# Reading a nanobody interface on a polyprenyl synthetase family protein

The surface this nanobody covers on its target, a polyprenyl synthetase family protein, combines helical segments with a loop rich in arginine. It offers aromatic and aliphatic side chains to pack against, along with charged groups and exposed backbone. Every structure and binding outcome here is a computer prediction, not a measurement.

Target sequence: MKHIRQLVEQEFTTVNELIIQSLESRIETVNQIGHYIVNSGGKRVRPLVVLLTAKACQAETKDAVQMATIIEFIHTATLLHDDVVDGSELRRGRPTANAVWDNATAVLVGDFIYSRAFQMIASLNNQEATEILAETTNVIAATIITPLENIFYHFTDYHLP

Starting nanobody: DVQLVESGGGLVQPGGSLRLSCAASGRTSYIIGTGWFRQAPGKAREFVVAILPSGKTFDAVSLEGRFTISRDNAKNTVYLQINSLRPEDTAVYYCASADGGGEFYIEDPDDYNYWGQGTLVTVSS

Predicted complex (target, then binder):
């Protein structure tokens, strides 16, 4: 675990720095919310797995760091949206972003994080990677949409017959 | 960068009520949570209640809903209403705020960055 992390320690540090840089905005409130959300990231197991996989596949370090950051952003944005859909106020004792600010803010910040992830996907300049990540993001979006449709159709079904 | 000043403490009889105030000054726009903690003699600092910018509140389950937090944004002041006071509520009550620069577990005093000097509440039996 700590020994495994040492195999990609420099890359992991670069990912953490890139996460903070990529959330920077001219609007101070957006910066505050972005930092709050990524500061709840904990152990960042997903970026670590990406970096180790990239090393095993002998991928370029810049691409590995970018990919690890993209995956963490997609995951973080998905959690933000899930917390709104589920009405969650705490996550392991930490207030969710929608509890600290509100649902609309949490959704918009999640969209901002997705937007940053897509900008980073474009900068990979790798068509195959871009298509895989876009397909992964599409599957995640469809998963979120289905719960929302069920909520709307619950009202509809209740009022039918 | 943020200063917190508590007031309203004092001596009250069991079953009474008390309202504490926490006036904030300085760079308060960065605050993501304000809460009340208390410390009885010889005990660790204990979470009481907190309020978030959204207005959401969290209270310690062990206190059975006797403690209510509210906020007046125009006065930049947070209030703690304490009802049905018991001798066990005798403590120094601290106001604290967090800016979210690190972890923020709402009941953990170590995650709050700014603290007042405290106000003593004594419940005589």
């Amino acid at each position: 675990m700590k020994h495994i992390r040492q195999l990609v320690e420099q890359e992991f540090t670069t990912v953490n720095e890139l996460i903070i840089q990529s959330l920077e905005s001219r609007i101070e409130t957006v910066n505050q919310i972005g930092h709050y959300i990524v500061n709840s990231g904990g152990k960042r197991v997903r970026p670590l797995v990406v970096l180790l996989t990239a090393k095993a596949c002998q991928a370029e370090t810049k691409d590995a760091v970018q990919m690890a950051t993209i995956i963490e952003f997609i995951h973080t944005a998905t959690l933000l949206h899930d917390d709104v859909v589920d009405g969650s106020e705490l996550r392991r004792g930490r207030p969710t972003a929608n509890a600290v600010w509100d649902n609309a803010t949490a959704v918009l910040v999640g969209d901002f994080i997705y937007s940053r992830a897509f900008q980073m996907i474009a900068s990979l300049n790798n068509q195959e990677a871009t298509e895989i990540l876009a397909e992964t993001t599409n599957v995640i979006a469809a998963t979120i949409i289905t719960p929302l449709e069920n909520i709307f159709y619950h009202f509809t079904d209740y009022h039918l017959p | 960068d943020v200063q917190l000043v508590e007031s309203g403490g004092g001596l009250v009889q069991p079953g009474g009520s008390l309202r504490l105030s926490c006036a904030a000054s300085g760079r308060t726009s960065y605050i993501i949570g304000t809460g009340w903690f208390r410390q009885a003699p010889g005990k660790a600092r204990e979470f009481v209640v907190a309020i978030l910018p959204s207005g959401k509140t969290f209270d310690a389950v062990s206190l059975e809903g006797r403690f209510t937090i509210s906020r007046d944004n125009a006065k930049n002041t947070v209030y703690l209403q304490i009802n049905s006071l018991r001798p066990e509520d005798t403590a120094v009550y601290y106001c604290a705020s967090a800016d979210g620069g690190g972890e923020f577990y709402i009941e953990d005093p170590d995650d709050y960055n700014y603290w007042g000097q405290g106000t003593l509440v004594t419940v005589s039996s």

Residues are numbered sequentially along each chain, without an antibody numbering scheme. At the outset, the binder's CDR1 lies against target E28, Q32, Y36, V100 and W101. CDR2 covers target E89, L90, P95 and A99 to W101, while CDR3 reaches Y36, N39 and the loop from R92 to P95. All swaps are in the binder, and each mutant is compared with the parent sequence, meaning the best design so far.

## 1. G102Y

The G102Y swap gives a predicted loss. In CDR3, G102 only grazes target N39 and R94, and the tyrosine mutant cannot be placed reliably on the target. Glycine permits unusual backbone angles that this loop may need, but the contacts do not establish a cause.

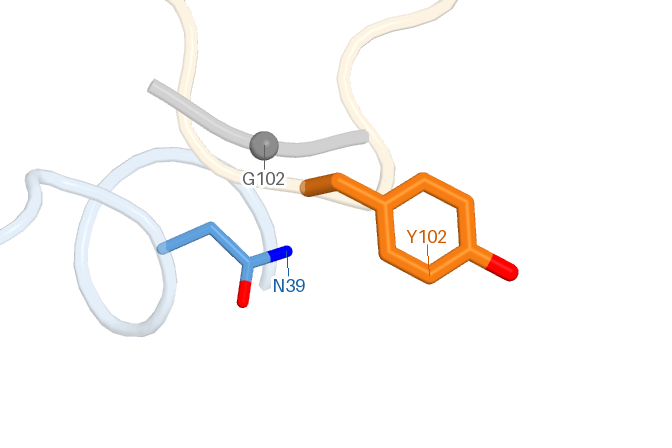
G102Y is shown beside target N39, with the old side chain in gray, the new one in orange and target residues in blue. Dashes in these pictures mark polar contacts in a single prediction; the description keeps to bonds found in a majority of the models.

## 2. K56N + F104I

Together, K56N + F104I lower predicted binding. K56 in CDR2 packs against target A99 and forms a salt bridge with E89, while F104 in CDR3 rests on target Y36 and P95. Asparagine gives up the charge and isoleucine the flat ring. No dependable complex emerges, and either swap could be responsible.

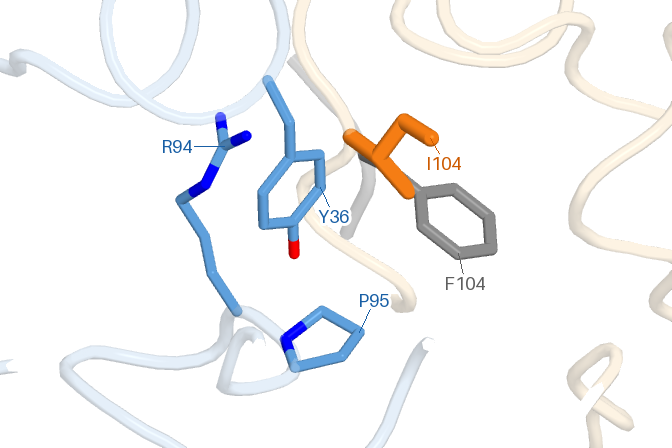
F104I is shown with target Y36, R94 and P95.

## 3. S54L + I106Q

For S54L + I106Q, the outcome is a predicted loss. S54 in CDR2 hydrogen bonds to the backbone of target A99 and V100 and touches W101. I106 in CDR3 bonds to the backbone of target G93 and lies against P95. Removing serine's hydroxyl or making a hydrophobic contact polar could each explain why the mutant's placement is uncertain.

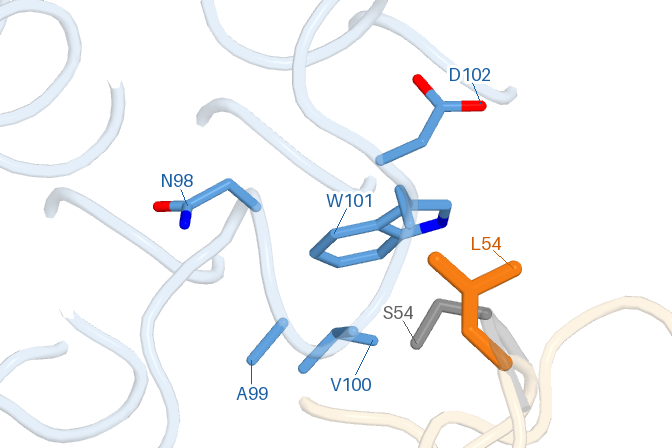
S54L is shown beside the target stretch from N98 to D102.

## 4. Y30R + S54G

Y30R + S54G also yields a predicted loss. Y30 in CDR1 leans on target E28, and its backbone bonds to Q32. Arginine could in principle pair with E28, but no trustworthy structure supports this. Glycine at 54 removes the hydroxyl that can bond to target A99, though its effect is not isolated.

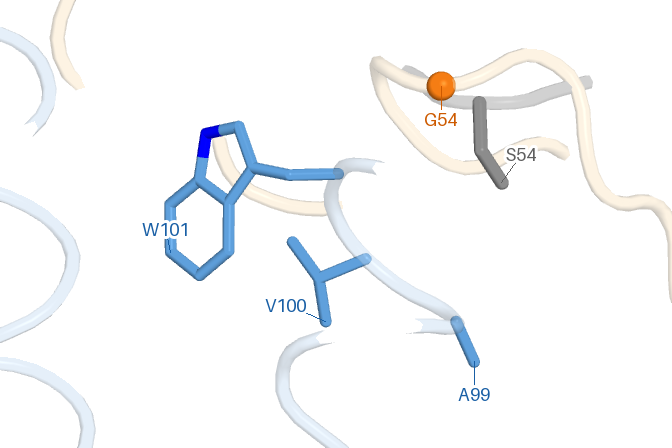
S54G is shown with target A99, V100 and W101.

## 5. L52W

With L52W alone, the model predicts a loss. L52 in CDR2 sits against a hydrophobic patch formed by target P95, A99 and V100. Tryptophan is also hydrophobic but much larger, and the mutant finds no convincing binding position. Shape probably matters here as well as hydrophobicity.

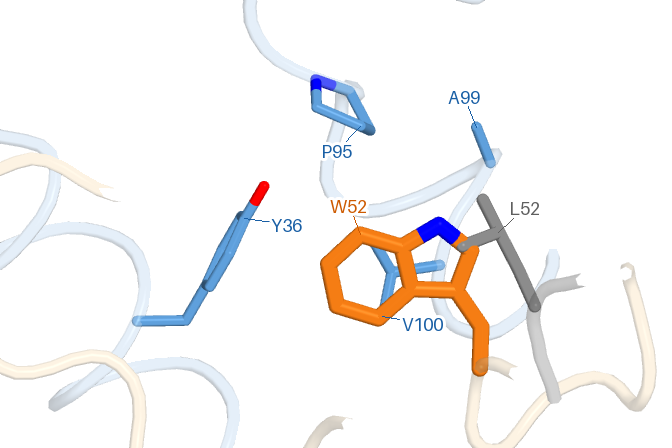
L52W is shown among target Y36, P95, A99 and V100.

## 6. Y30V + L52I

A predicted loss follows from Y30V + L52I. Valine removes the CDR1 ring that lies on target E28. Isoleucine keeps leucine's size but branches closer to the backbone, which may fit target P95, A99 and V100 less well. The complex is too uncertain to say which matters.

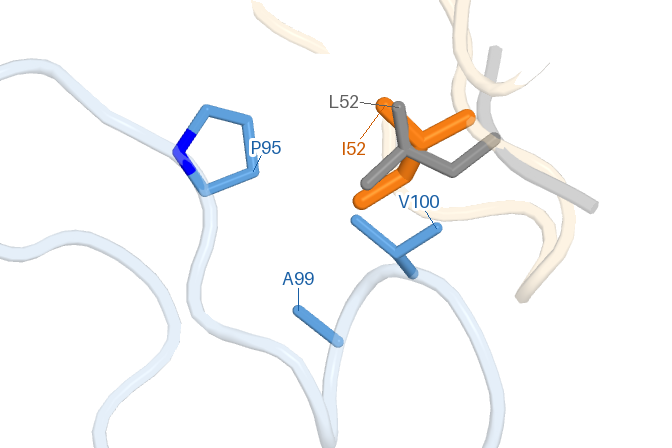
L52I is shown with target P95, A99 and V100.

## 7. K56R + G102E

The pair K56R + G102E scores as a predicted loss. Arginine preserves the positive charge facing target E89, and glutamate puts a negative charge near target R94. Both look reasonable chemically, yet the mutant has no credible placement, and the old contacts do not explain why.

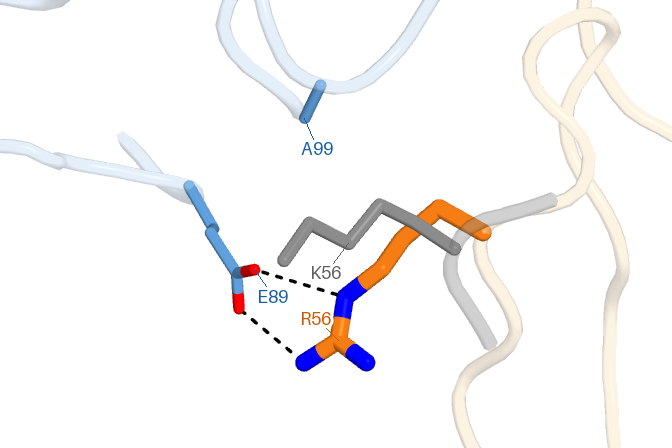
K56R is shown beside target E89 and A99.

## 8. G102H

G102H comes out as a predicted loss. Histidine could offer hydrogen bonds where glycine merely brushes target N39 and R94, but no reliable interface is modelled. As with tyrosine, the starting CDR3 seems to accept this ring poorly.

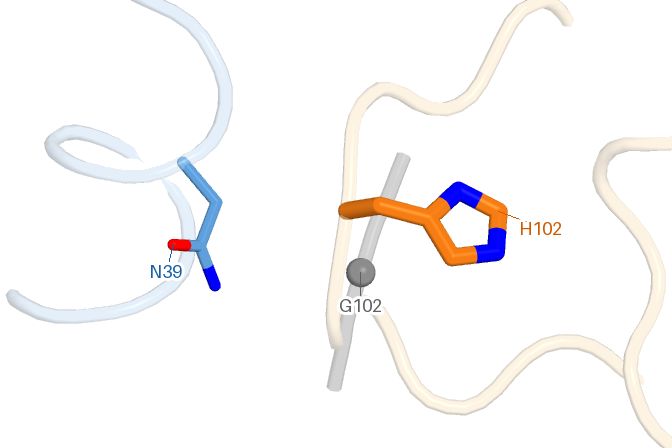
G102H is shown next to target N39.

## 9. L52I + G101Y + F104I

Combining L52I + G101Y + F104I produces a predicted loss. G101 in CDR3 bonds through its backbone to target N39, and tyrosine may restrict that backbone. The isoleucines reshape the side chains that meet target P95 from CDR2 and CDR3. With the binding position unresolved, the effects cannot be separated.

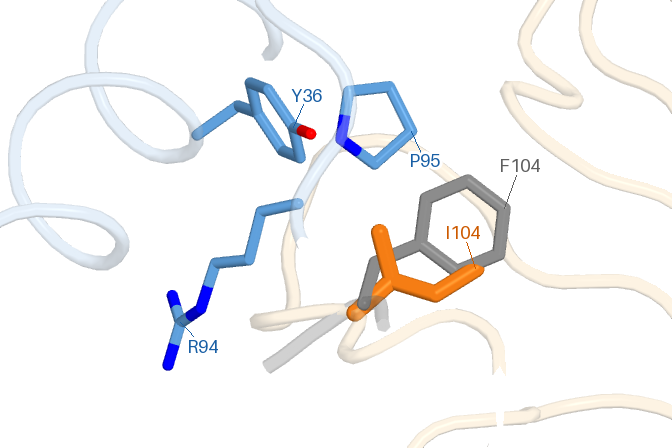
F104I is shown against target Y36, R94 and P95.

## 10. G102L + I106N

G102L + I106N leads to a predicted loss. Leucine adds bulk near target N39 and R94, while asparagine puts a polar amide where isoleucine covers target P95. Either might disturb CDR3, and the model offers no firm arrangement to inspect.

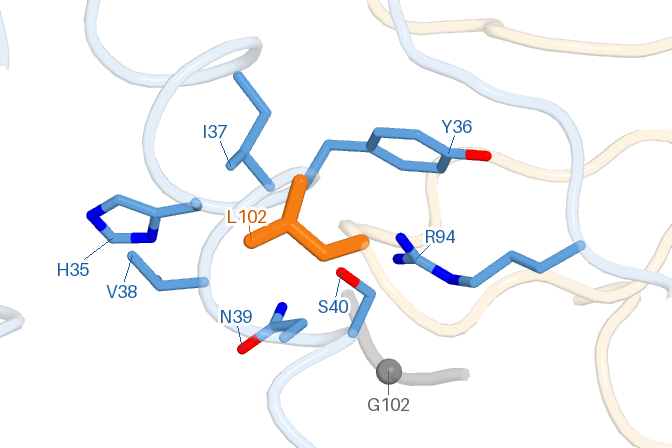
G102L, laid onto the parent's pose, is shown with target H35 to S40 and R94.

## 11. F104G

The result of F104G is a predicted loss. Glycine removes the whole ring that lies against target Y36 and P95, and the binder no longer docks convincingly. Because this swap stands alone, it suggests that F104 helps hold CDR3 against the target.

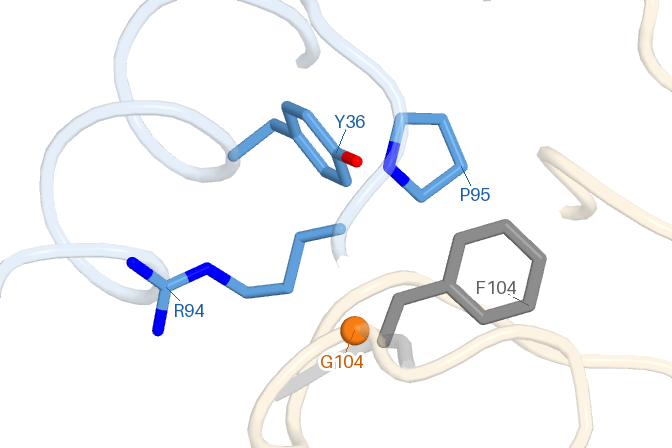
F104G is shown with target Y36, R94 and P95.

## 12. P53L

P53L brings a predicted gain. Both proline and leucine at this CDR2 position pack against target V100, and elsewhere the backbone bond from binder G100 to target N39 disappears. The contacts therefore do not explain the gain, although leucine may fit the hydrophobic surface better or relax the loop. This mutant becomes the parent sequence.

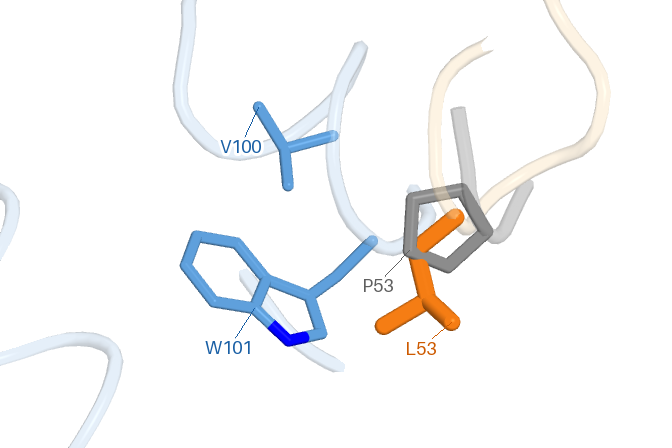
P53L is shown beside target V100 and W101.

## 13. L53V + F58V

With L53V + F58V, there is a large predicted loss. Valine shortens the side chain facing target V100 and replaces the CDR2 ring that covers target E89 and L90. No reliable complex remains. Reduced packing is a plausible cause at either site, and the parent sequence keeps L53 and F58.

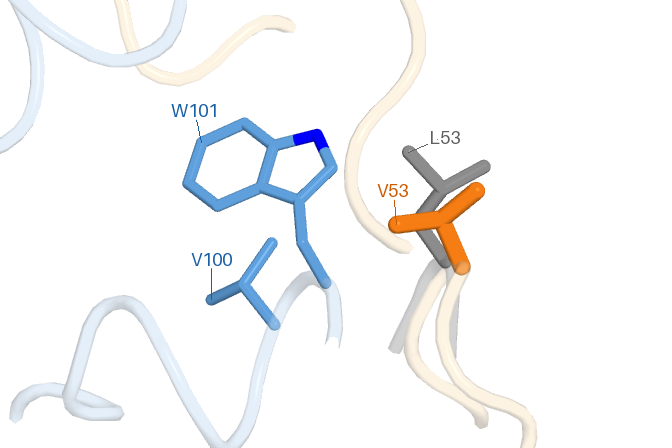
L53V is shown with target V100 and W101.

## 14. G100P + I106L

G100P + I106L delivers a predicted gain. In the parent sequence, CDR3 residue G100 hardly reaches target Y36 and N39. Proline packs against target Q32, H35 and Y36 and restores the backbone bond to N39. L106 keeps the bond to target G93 and the contact with P95 while also reaching L90.

Binder G102 and E103 gain backbone bonds to target R94 as well. Wider packing and a stiffer loop may both help, but neither swap is tested alone. Both join L53 in the parent sequence.

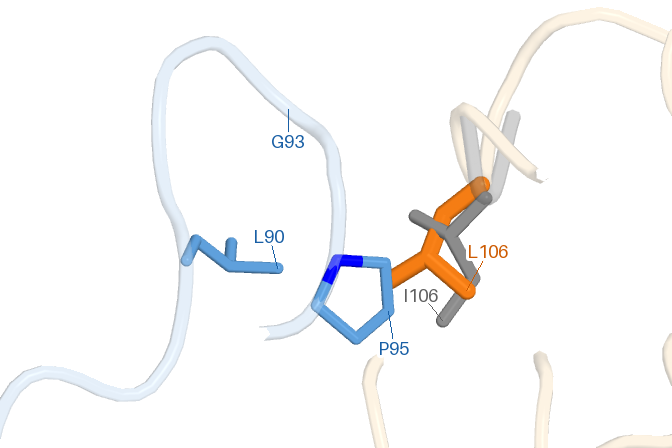
I106L is shown with target L90, G93 and P95.

## 15. Y30T + L106T

The model assigns Y30T + L106T a predicted loss. In CDR1, Y30 now packs on target E28 and Q32, whereas threonine only skims Q32. T106 still touches target P95 but loses L90 and the backbone bond to G93. Binder Y105 also loses contact with target R92. The short threonines appear to cover too little surface, and neither is kept.

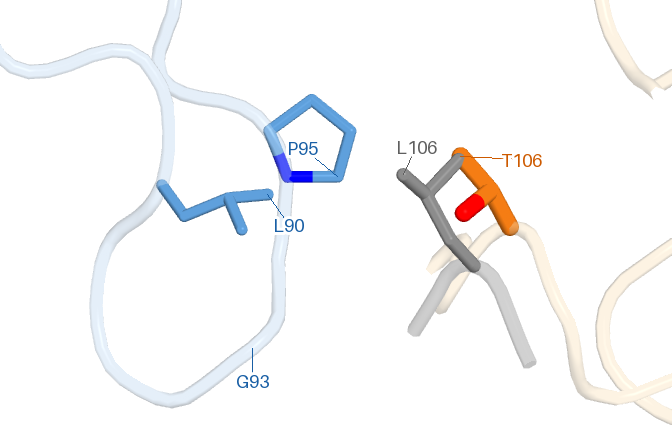
L106T is shown beside target L90, G93 and P95.

## 16. I32Q + Y105F

I32Q + Y105F results in a large predicted loss. I32 in CDR1 nestles against target Y36, V100 and W101, and Y105 in CDR3 lies along target R92, G93 and R94. Phenylalanine removes only a hydroxyl, while glutamine brings a polar group into a hydrophobic cluster. That makes I32Q the likelier cause, but the mutant is neither modelled reliably nor split into single swaps.

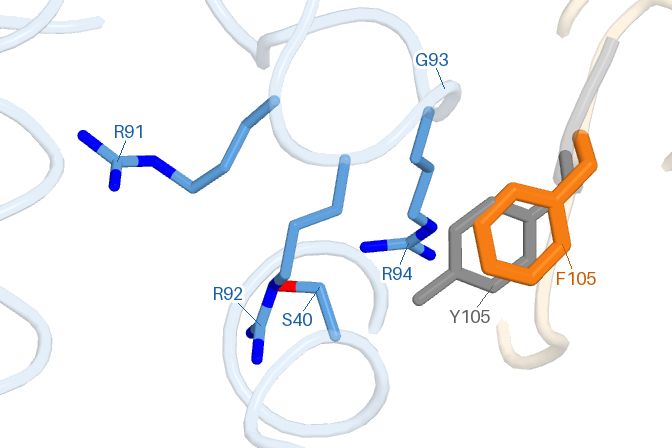
Y105F is shown with target S40 and the loop from R91 to R94.

## 17. G102Y + E103P + Y105R

Changing CDR3 by G102Y + E103P + Y105R gives a predicted gain. Y102 loses glycine's backbone bond to target R94 and only lightly touches Y36, N39 and R94. P103 retains its own backbone bond to R94. R105 packs along target G93 and R94 without tyrosine's R92 contact, and binder G101 loses its bond to target N39.

These contacts do not account for the gain, though proline may help fix the loop's shape. G102Y is a predicted loss alone in the starting nanobody, so its effect may depend on its neighbors. All three swaps are carried forward.

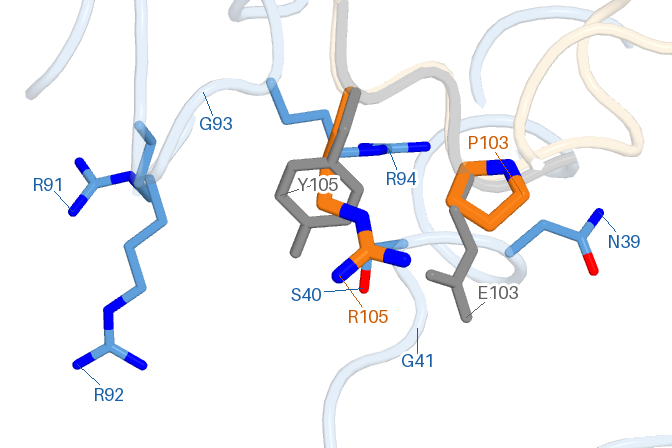
Y105R and E103P are shown with target N39 to G41 and R91 to R94.

## The resulting design

The best design overall carries P53L + G100P + G102Y + E103P + Y105R + I106L. It shows a large predicted gain over the start, with moderate confidence in the modelled interface. In this complex, binder L53 packs against target W101, and the backbone of binder S29 bonds to target Q32.

Final nanobody: DVQLVESGGGLVQPGGSLRLSCAASGRTSYIIGTGWFRQAPGKAREFVVAILLSGKTFDAVSLEGRFTISRDNAKNTVYLQINSLRPEDTAVYYCASADPGYPFRLEDPDDYNYWGQGTLVTVSS

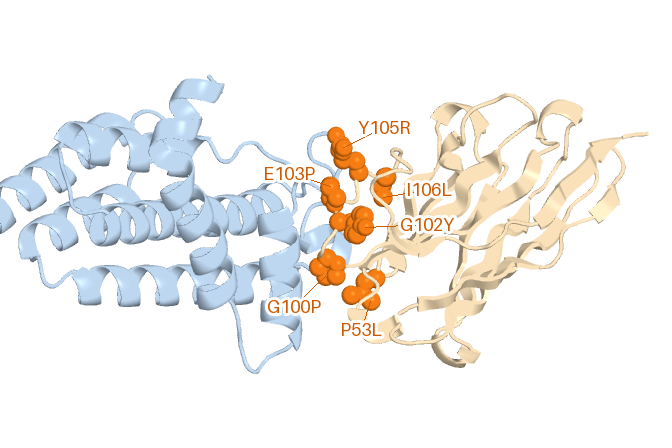
The final complex is shown with the target in pale blue, the binder in pale orange and the side chains that differ from the start as orange spheres.

## What this target wants from a binder

The predictions favor close hydrophobic packing around target Y36, P95, A99, V100 and W101. The binder supplies it through I32, L52, L53 and the ring of F104. Single swaps support leucine over tryptophan at 52, leucine over proline at 53 and phenylalanine over glycine at 104.

Around this core, the favored design keeps aromatic Y30 on target E28 and F58 on target E89 and L90. The small hydroxyl of S54 bonds to the backbone of target A99, and positively charged K56 pairs with target E89. In CDR3, the predictions favor prolines at 100 and 103, with backbone bonds to target N39 and R94, and a leucine at 106 spanning target L90 and P95. These preferences come from combined swaps and are less certain individually.

The predictions argue against enlarging L52 to tryptophan, stripping away F104 or putting a ring at 102 in the otherwise unchanged starting loop. More tentatively, they discourage polar side chains at 32 and 106, shorter ones at 30, 53 and 58, and the loss of the hydroxyl at 54.